Editing a minibinder against the immunity protein Imm1

The starting design was a helical minibinder of 63 residues. Its third helix lay across the β-strands of the target, immunity protein Imm1 of a predicted polymorphic toxin system from Micromonosporaceae, while its first helix rested against a loop.

Target: MSSEPVTVSYDRTEPMAIDRLDDLDALLDRIAATPEYQRFPVMVSLETNDREHVLEVCLGRHDLSVLVWHHTFVEIATSKGTLDQPADLAYNFGGSRTDAYNNSAIPVTTARQAVREFFTTNGQRPTCLGWQTPSYDEQDEPAKG

Starting binder: MNIYQEVLKEVLSLPTKEEREAYLEETKAILMEEAKKEGSKAEKHVTNLFNQLKFHYVQRGRQ

Predicted structure:
């Protein structure tokens, strides 16, 4: 059986219902290739039909992305990065500049894999990466001494 | 219940985009005043929280 549709929305665009994985992949490729978003990336929202789950994916940057996964009224999680230092990553979220959570940057290929898993599982939290509680703490602070 | 869930429940109780936006603007102002006392990390958290709520529940009209 095919997955239920997701509603895709980003920036100031009208929401789009996407009911095929190939169409989702093609749409996200087009968004990521948009020159405006290559200059400053955009956060793209995918919402399940039952409105229980949302996955947000940062697109436009060729190397890194960020994910935020929502289980409405239950839990919010962000991608757990592997970098030594926080990426200086910000994105356009509905027309507003938003800073990525600390240590949330992951390879864009991992983020795209997670989007496919989210779609095929009807909103389950993707298992191809680590997740963490969103935070802006854990910036490099000098040891006291 | 954390502050995100409390704000979300209140937003969802408001039927119009205009009421939701007004509530979010007022609530953000209150939380930002507290966040300024804590520092830039708290300010970023409040900013991110309200940017995502505005996108989903005002701009998109998510229910």
């Amino acid at each position: 059986m095919s997955s239920e549709p997701v509603t895709v929305s980003y920036d100031r665009t009208e929401p789009m219902a996407i009911d095929r994985l190939d169409d989702l992949d093609a749409l996200l490729d087009r968004i990521a290739a948009t020159p405006e978003y290559q200059r400053f990336p955009v956060m793209v929202s995918l919402e399940t039909n039952d409105r229980e789950h949302v996955l947000e994916v940062c697109l436009g940057r060729h190397d890194l992305s960020v994910l935020v996964w929502h289980h409405t009224f239950v839990e919010i999680a962000t991608s757990k990065g592997t970098l030594d230092q926080p990426a200086d990553l910000a994105y356009n979220f509905g027309g507003s500049r938003t800073d990525a959570y600390n240590n949330s940057a992951i390879p864009v290929t991992t983020a795209r894999q997670a989007v496919r898993e989210f779609f095929t599982t009807n909103g389950q939290r993707p298992t191809c990466l680590g997740w963490q509680t969103p935070s802006y703490d854990e910036q490099d602070e000098p040891a006291k001494g | 219940m954390n502050i995100y869930q409390e704000v979300l429940k209140e937003v969802l109780s408001l039927p119009t985009k205009e009421e939701r936006e007004a509530y979010l603007e007022e609530t953000k102002a209150i939380l930002m005043e507290e966040a300024k006392k804590e520092g830039s990390k708290a300010e970023k958290h409040v900013t991110n929280l309200f940017n995502q709520l505005k996108f989903h529940y005002v701009q998109r009209g998510r229910q």

All structures and changes in binding described here were computed, and none was checked by experiment. Each variant was made from, and compared with, the best design so far, called the incumbent. Edits always name binder residues.

The first variant combined K41M and F55M. K41 had rested on target Y136 and D137, and F55 among target S9, Y10, S45, F93 and G94. The pair was predicted to weaken binding greatly. No reliable pose emerged; perhaps a flexible methionine could not replace the broad ring, though either edit could be responsible.

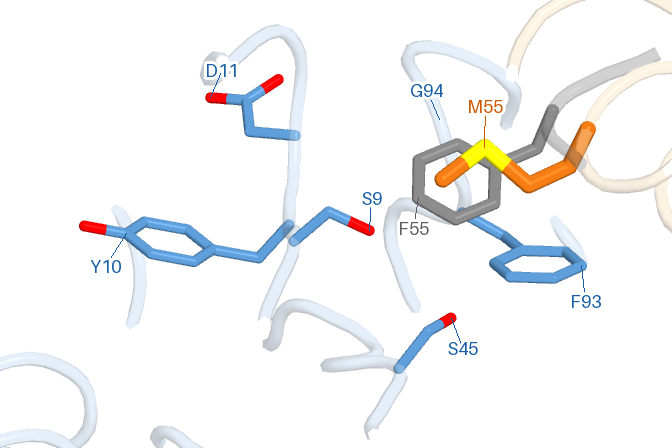
F55M near target S9, Y10, F93 and G94, with the old side chain gray, the new one orange and target residues blue. Throughout, dashed lines are the polar contacts of just the one model drawn; a bond that most other predictions lack is treated as absent in the text.

Next came Q59H and R62H. Q59 had hydrogen-bonded to the backbone of target D11, while R62 formed a salt bridge with target E47 and hydrogen bonds to target T72 and the R51 backbone. Predicted binding weakened sharply, and the binder could not be placed confidently. Histidine, shorter and mostly uncharged, probably could not reproduce arginine's network.

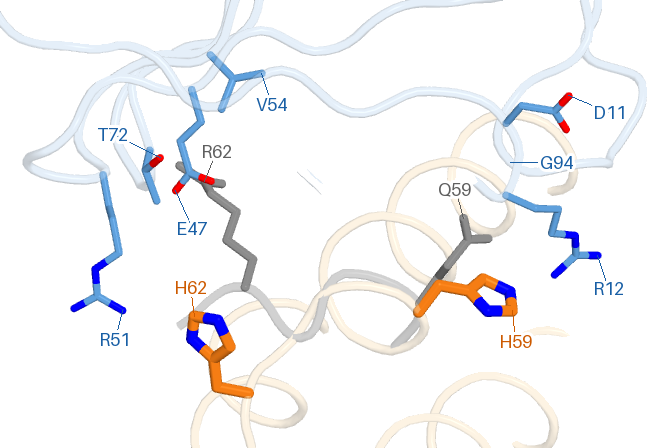
R62H and Q59H, laid onto the earlier pose, near target D11, E47, R51 and T72.

Q52H and R60Y changed a glutamine lying against target F93 and an arginine bonded to target S9 and E47. Together they were predicted to weaken binding. H52 hydrogen-bonded to target E56 and touched H70, while Y60 bonded to the backbone of target Y10 and T13. The new hydrogen bonds apparently did not repay the cost of the edits.

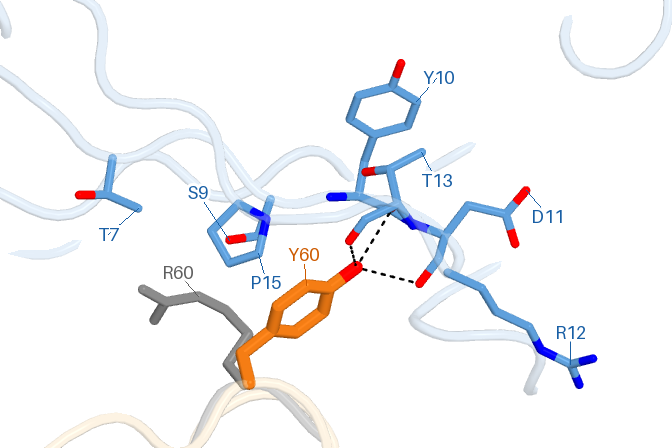
R60Y beside target S9, Y10, T13 and P15.

K44H with R62A altered a lysine on target Y136 and the arginine paired with target E47. The prediction was much weaker binding, with no dependable pose. Alanine cannot make arginine's side-chain bonds, a plausible cause, although K44H was not tested separately.

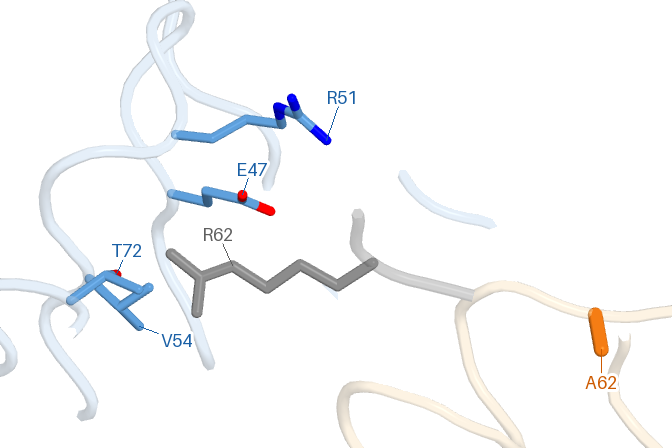
R62A, laid onto the earlier pose, near target E47, R51 and T72.

Q52H returned with R60Q, again replacing the residues that met target F93, S9 and E47. Predicted binding was essentially unchanged. H52 bonded to target E56 and touched H70 and F93, while Q60 simply leaned on target S9. Since the earlier Q52H variant differed only at position 60, glutamine seemed to suit that site better than bulky tyrosine.

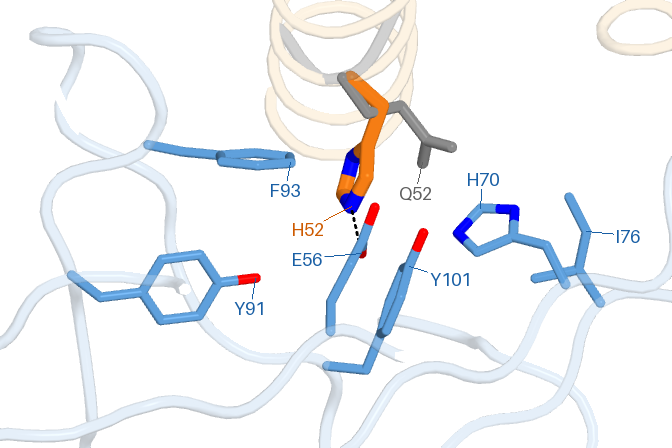
Q52H among target E56, H70 and F93.

Q52E alone put an acid in place of the glutamine on target F93. It was predicted to weaken binding. E52 kept that contact and hydrogen-bonded to target H70, but sat close to target E56, so charge repulsion was the likely cost. Binder N48 also lost its hold on target Y101.

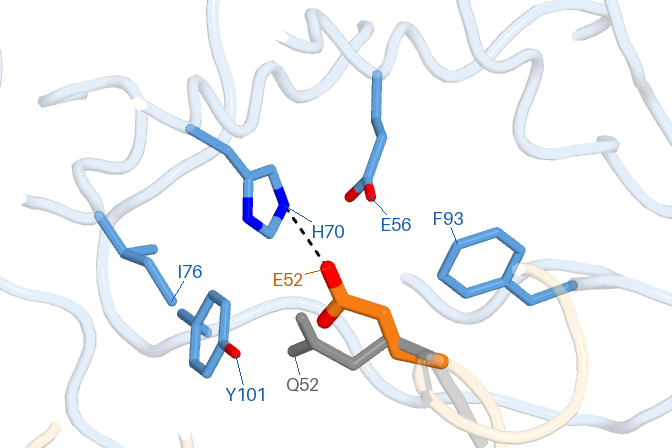
Q52E among target E56, H70, F93 and Y101.

L49I and Q63N changed a leucine without steady target contact and the terminal residue, whose backbone had hydrogen-bonded to target R51. The pair was predicted to strengthen binding, and this variant became the incumbent. I49 stayed off the target, N63 only grazed target R51, and binder Q52 gained a hydrogen bond to target H70. These small shifts did not clearly explain the gain.

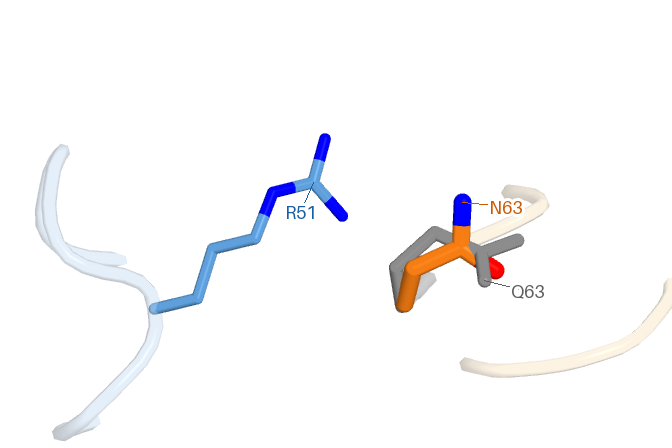
Q63N beside target R51.

Q52M replaced a glutamine that now bonded to target H70 and Y101 as well as touching F93. Predicted binding strengthened, and the edit was carried forward. M52 gave up the hydrogen bonds but stayed against target F93. A flexible, nonpolar side chain probably suited these aromatic surroundings, without bringing a charge near target E56.

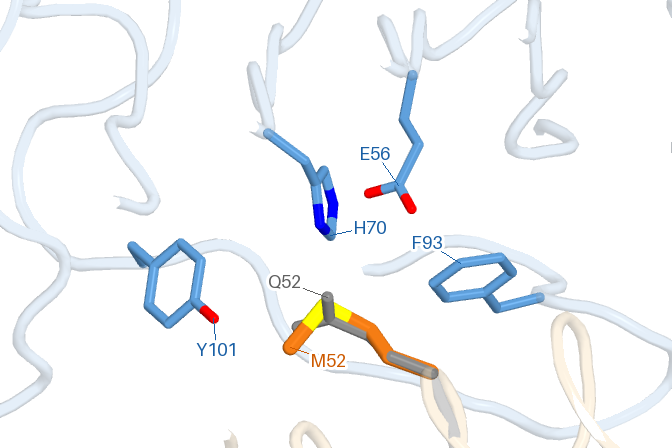
Q52M among target E56, H70, F93 and Y101.

Q5L and R62Y replaced a glutamine bonded to the backbone of target F73 and the arginine linking target E47, R51 and T72. Binding was predicted to weaken greatly. L5 still touched target F73, and Y62 lay against target R51, but their predecessors' polar bonds were gone. New contacts elsewhere apparently could not compensate.

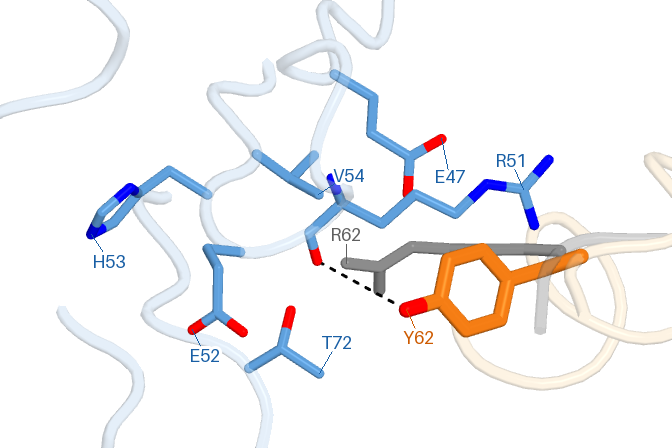
R62Y near target E47, R51 and T72.

L8M came with N48H. L8 had touched target F73, while N48 sat against target T98 and hydrogen-bonded to Y101 and Y136. Predicted binding hardly moved, so the incumbent stayed. M8 touched target T72 and F73, and H48 bonded to target Y91, Y136 and the D99 backbone. Histidine seemed able to take over asparagine's polar role.

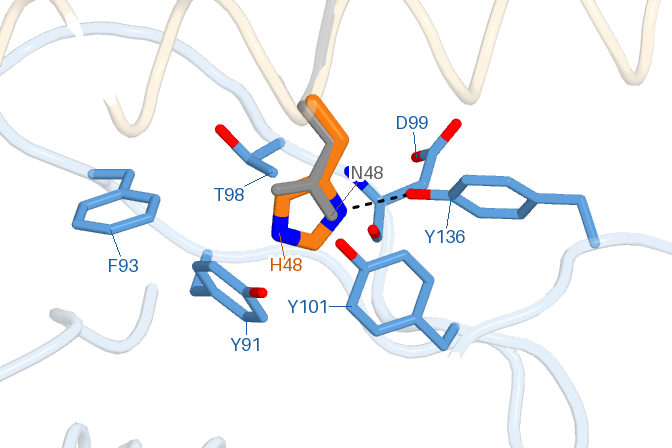
N48H among target Y91, D99, Y101 and Y136.

Y4N and K9E changed first-helix residues resting on target I76 and F73, respectively. The variant was predicted to weaken binding. Neither new residue held a steady contact, and binder L12 also came off target F73. Both the tyrosine ring and lysine's hydrocarbon stem may have supplied useful nonpolar cover.

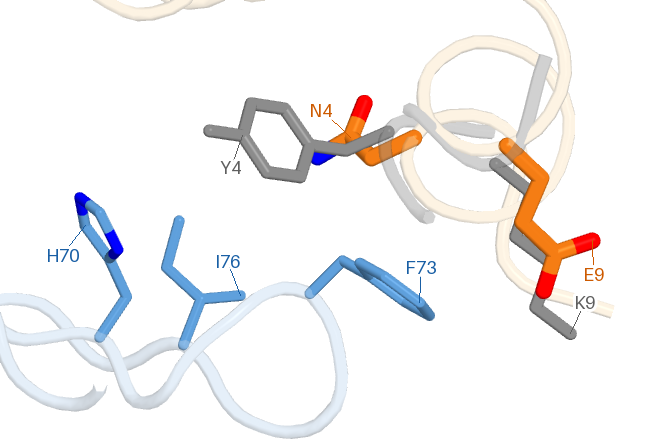
Y4N and K9E near target H70, F73 and I76.

L8I and Q59H altered residues lying against target F73 and G94, respectively. Much weaker binding was predicted. I8 kept its contact, H59 scarcely reached target G94, and binder Y4 left target I76. The rigid histidine or branched isoleucine may have shifted the fit, but the contacts did not explain so large a loss.

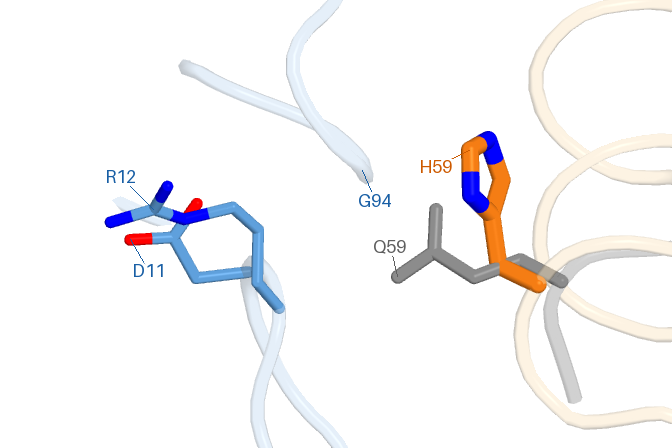
Q59H near target D11, R12 and G94.

N48M was then paired with Q59H, changing the asparagine bonded to target Y101 and Y136 and the glutamine on target G94. Predicted binding weakened steeply. M48 touched target F93, T98 and Y101 without hydrogen bonds, H59 met target R12, and binder N51 lost its bond to the target R97 backbone. Losing polar bonds probably mattered, though Q59H could share the blame.

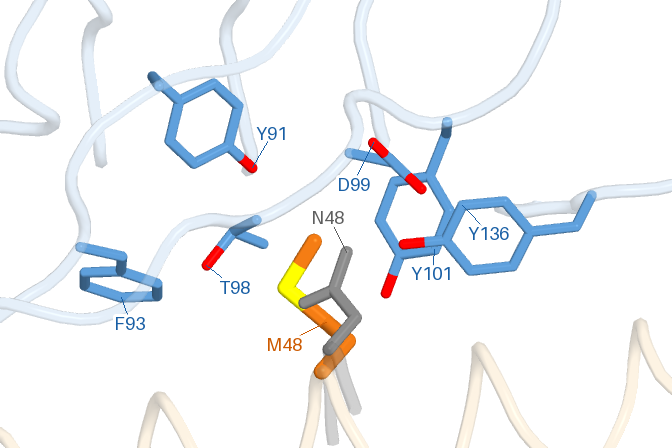
N48M among target F93, T98, Y101 and Y136.

K41R and N63D changed the lysine on target Y136 and D137 and the asparagine brushing target R51. These edits were predicted to weaken binding. Both new residues kept the same partners, and binder M52 even gained contact with target H70, so the contacts offered no explanation.

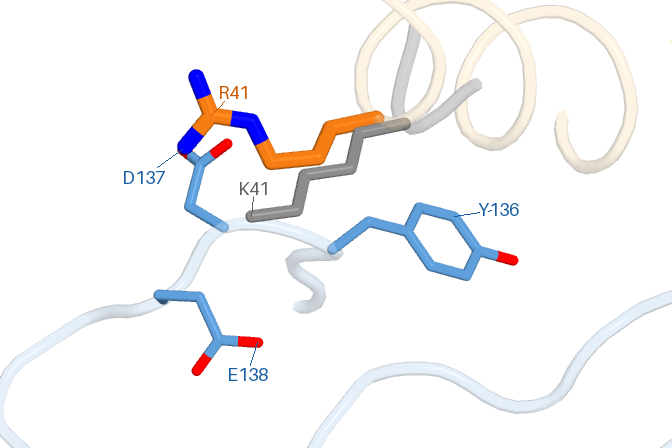
K41R beside target Y136, D137 and E138.

V7T and H45F replaced a valine with no lasting target contact and a histidine on target Y136. Binding was predicted to strengthen, and both edits joined the incumbent. T7 stayed off the target, F45 spread across target Y101, P134 and Y136, and binder Y4 gained a bond to the target F73 backbone. Better nonpolar packing among the rings was plausible, but neither edit was isolated.

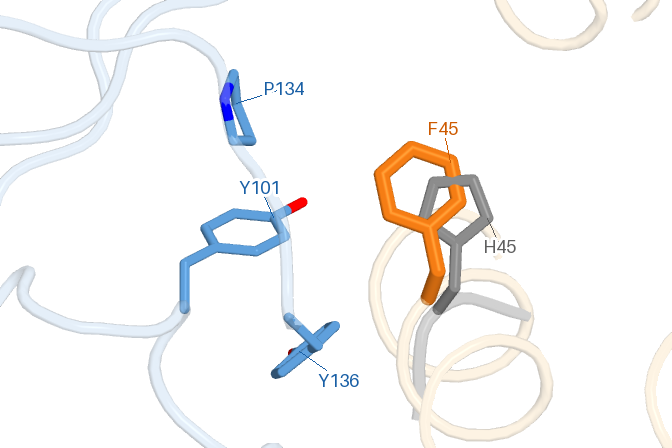
H45F beside target Y101, P134 and Y136.

N2P accompanied R60Q. N2 had no steady partner, whereas R60 touched target S9 and P15 and formed a salt bridge with E47. The combination was predicted to strengthen binding and became the incumbent. Q60 retained only target S9, P2 made no steady contact, and binder M1 settled on target I76. Proline may have steadied the start of the helix, and this salt bridge appeared dispensable.

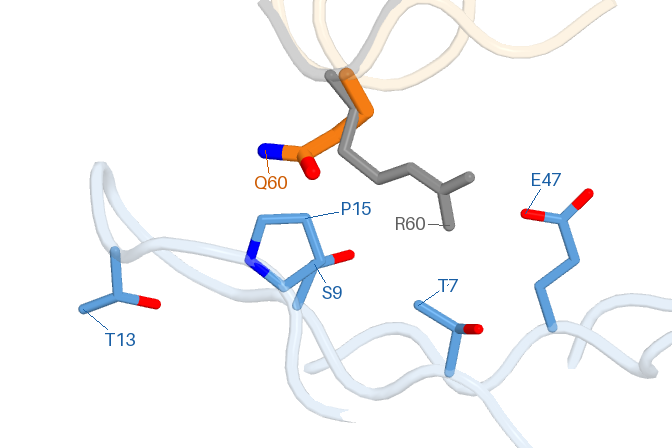
R60Q near target S9, P15 and E47.

N48D and Y57L changed the asparagine bonded to target Y101, Y136 and the D99 backbone, and a tyrosine skimming target T72. Predicted binding became far weaker, and no trustworthy pose remained. Aspartate lacks asparagine's hydrogen-bond donor and would bring negative charge near target D99, although Y57L may also have contributed.

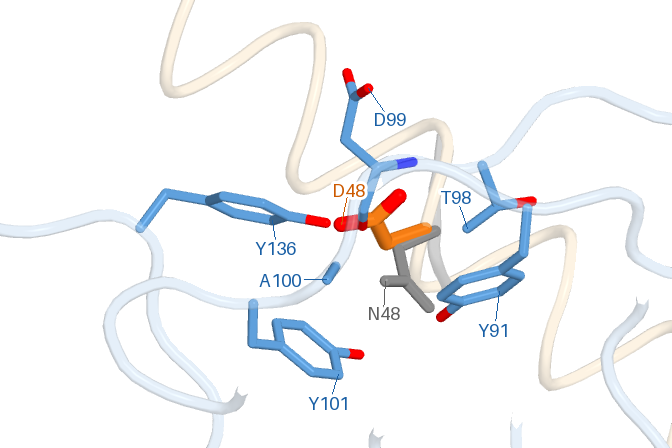
N48D, laid onto the earlier pose, among target D99, Y101 and Y136.

K9A and Q60M replaced a lysine now only grazing target F73 and the glutamine on target S9. Predicted binding stayed about level, and the incumbent was kept. A9 touched target F73, and M60 reached target S9 and P15, suggesting that both sites tolerated these nonpolar replacements.

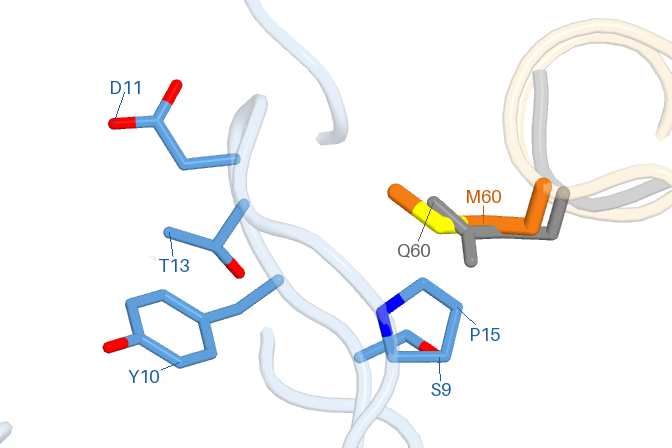
Q60M near target S9 and P15.

The best design overall carried N2P, V7T, H45F, L49I, Q52M, R60Q and Q63N, and was predicted to bind far more strongly than the start.

Final binder: MPIYQETLKEVLSLPTKEEREAYLEETKAILMEEAKKEGSKAEKFVTNIFNMLKFHYVQQGRN

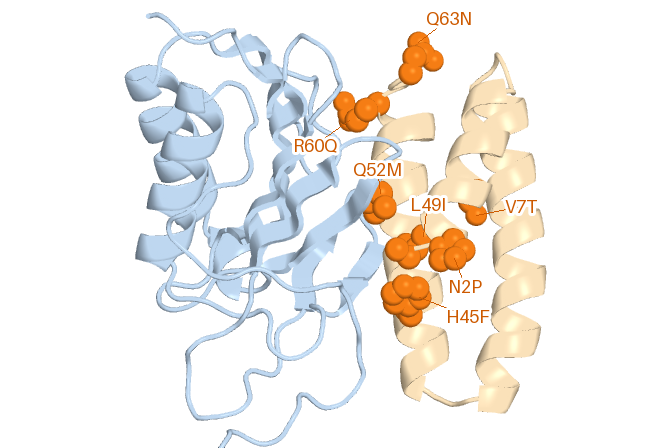
The whole final complex, with the target pale blue, the binder pale orange and side chains that differ from the start as orange spheres.

Against this target, the predictions favor a third helix with nonpolar side chains facing the target's aromatic residues: binder F45 on target Y101 and Y136, M52 on target H70 and F93, and F55 on target Y10 and F93. On the first helix, they favor binder Y4, L8 and L12 covering target F73, with Y4 also reaching target I76 and Q5 bonding to the nearby backbone.

They also favor polar anchors: a neutral hydrogen-bond donor such as asparagine or histidine at binder position 48, N51 beside target R97 and T98, H56 beside target E56, and arginine at 62 for target E47. Position 60 needs no charge and accepts glutamine or methionine more readily than tyrosine. The clearest thing to avoid is an acid at 52. Replacing R62 or F55, placing aspartate or methionine at 48, and placing histidine at 59 all accompanied large predicted losses, though always alongside another edit.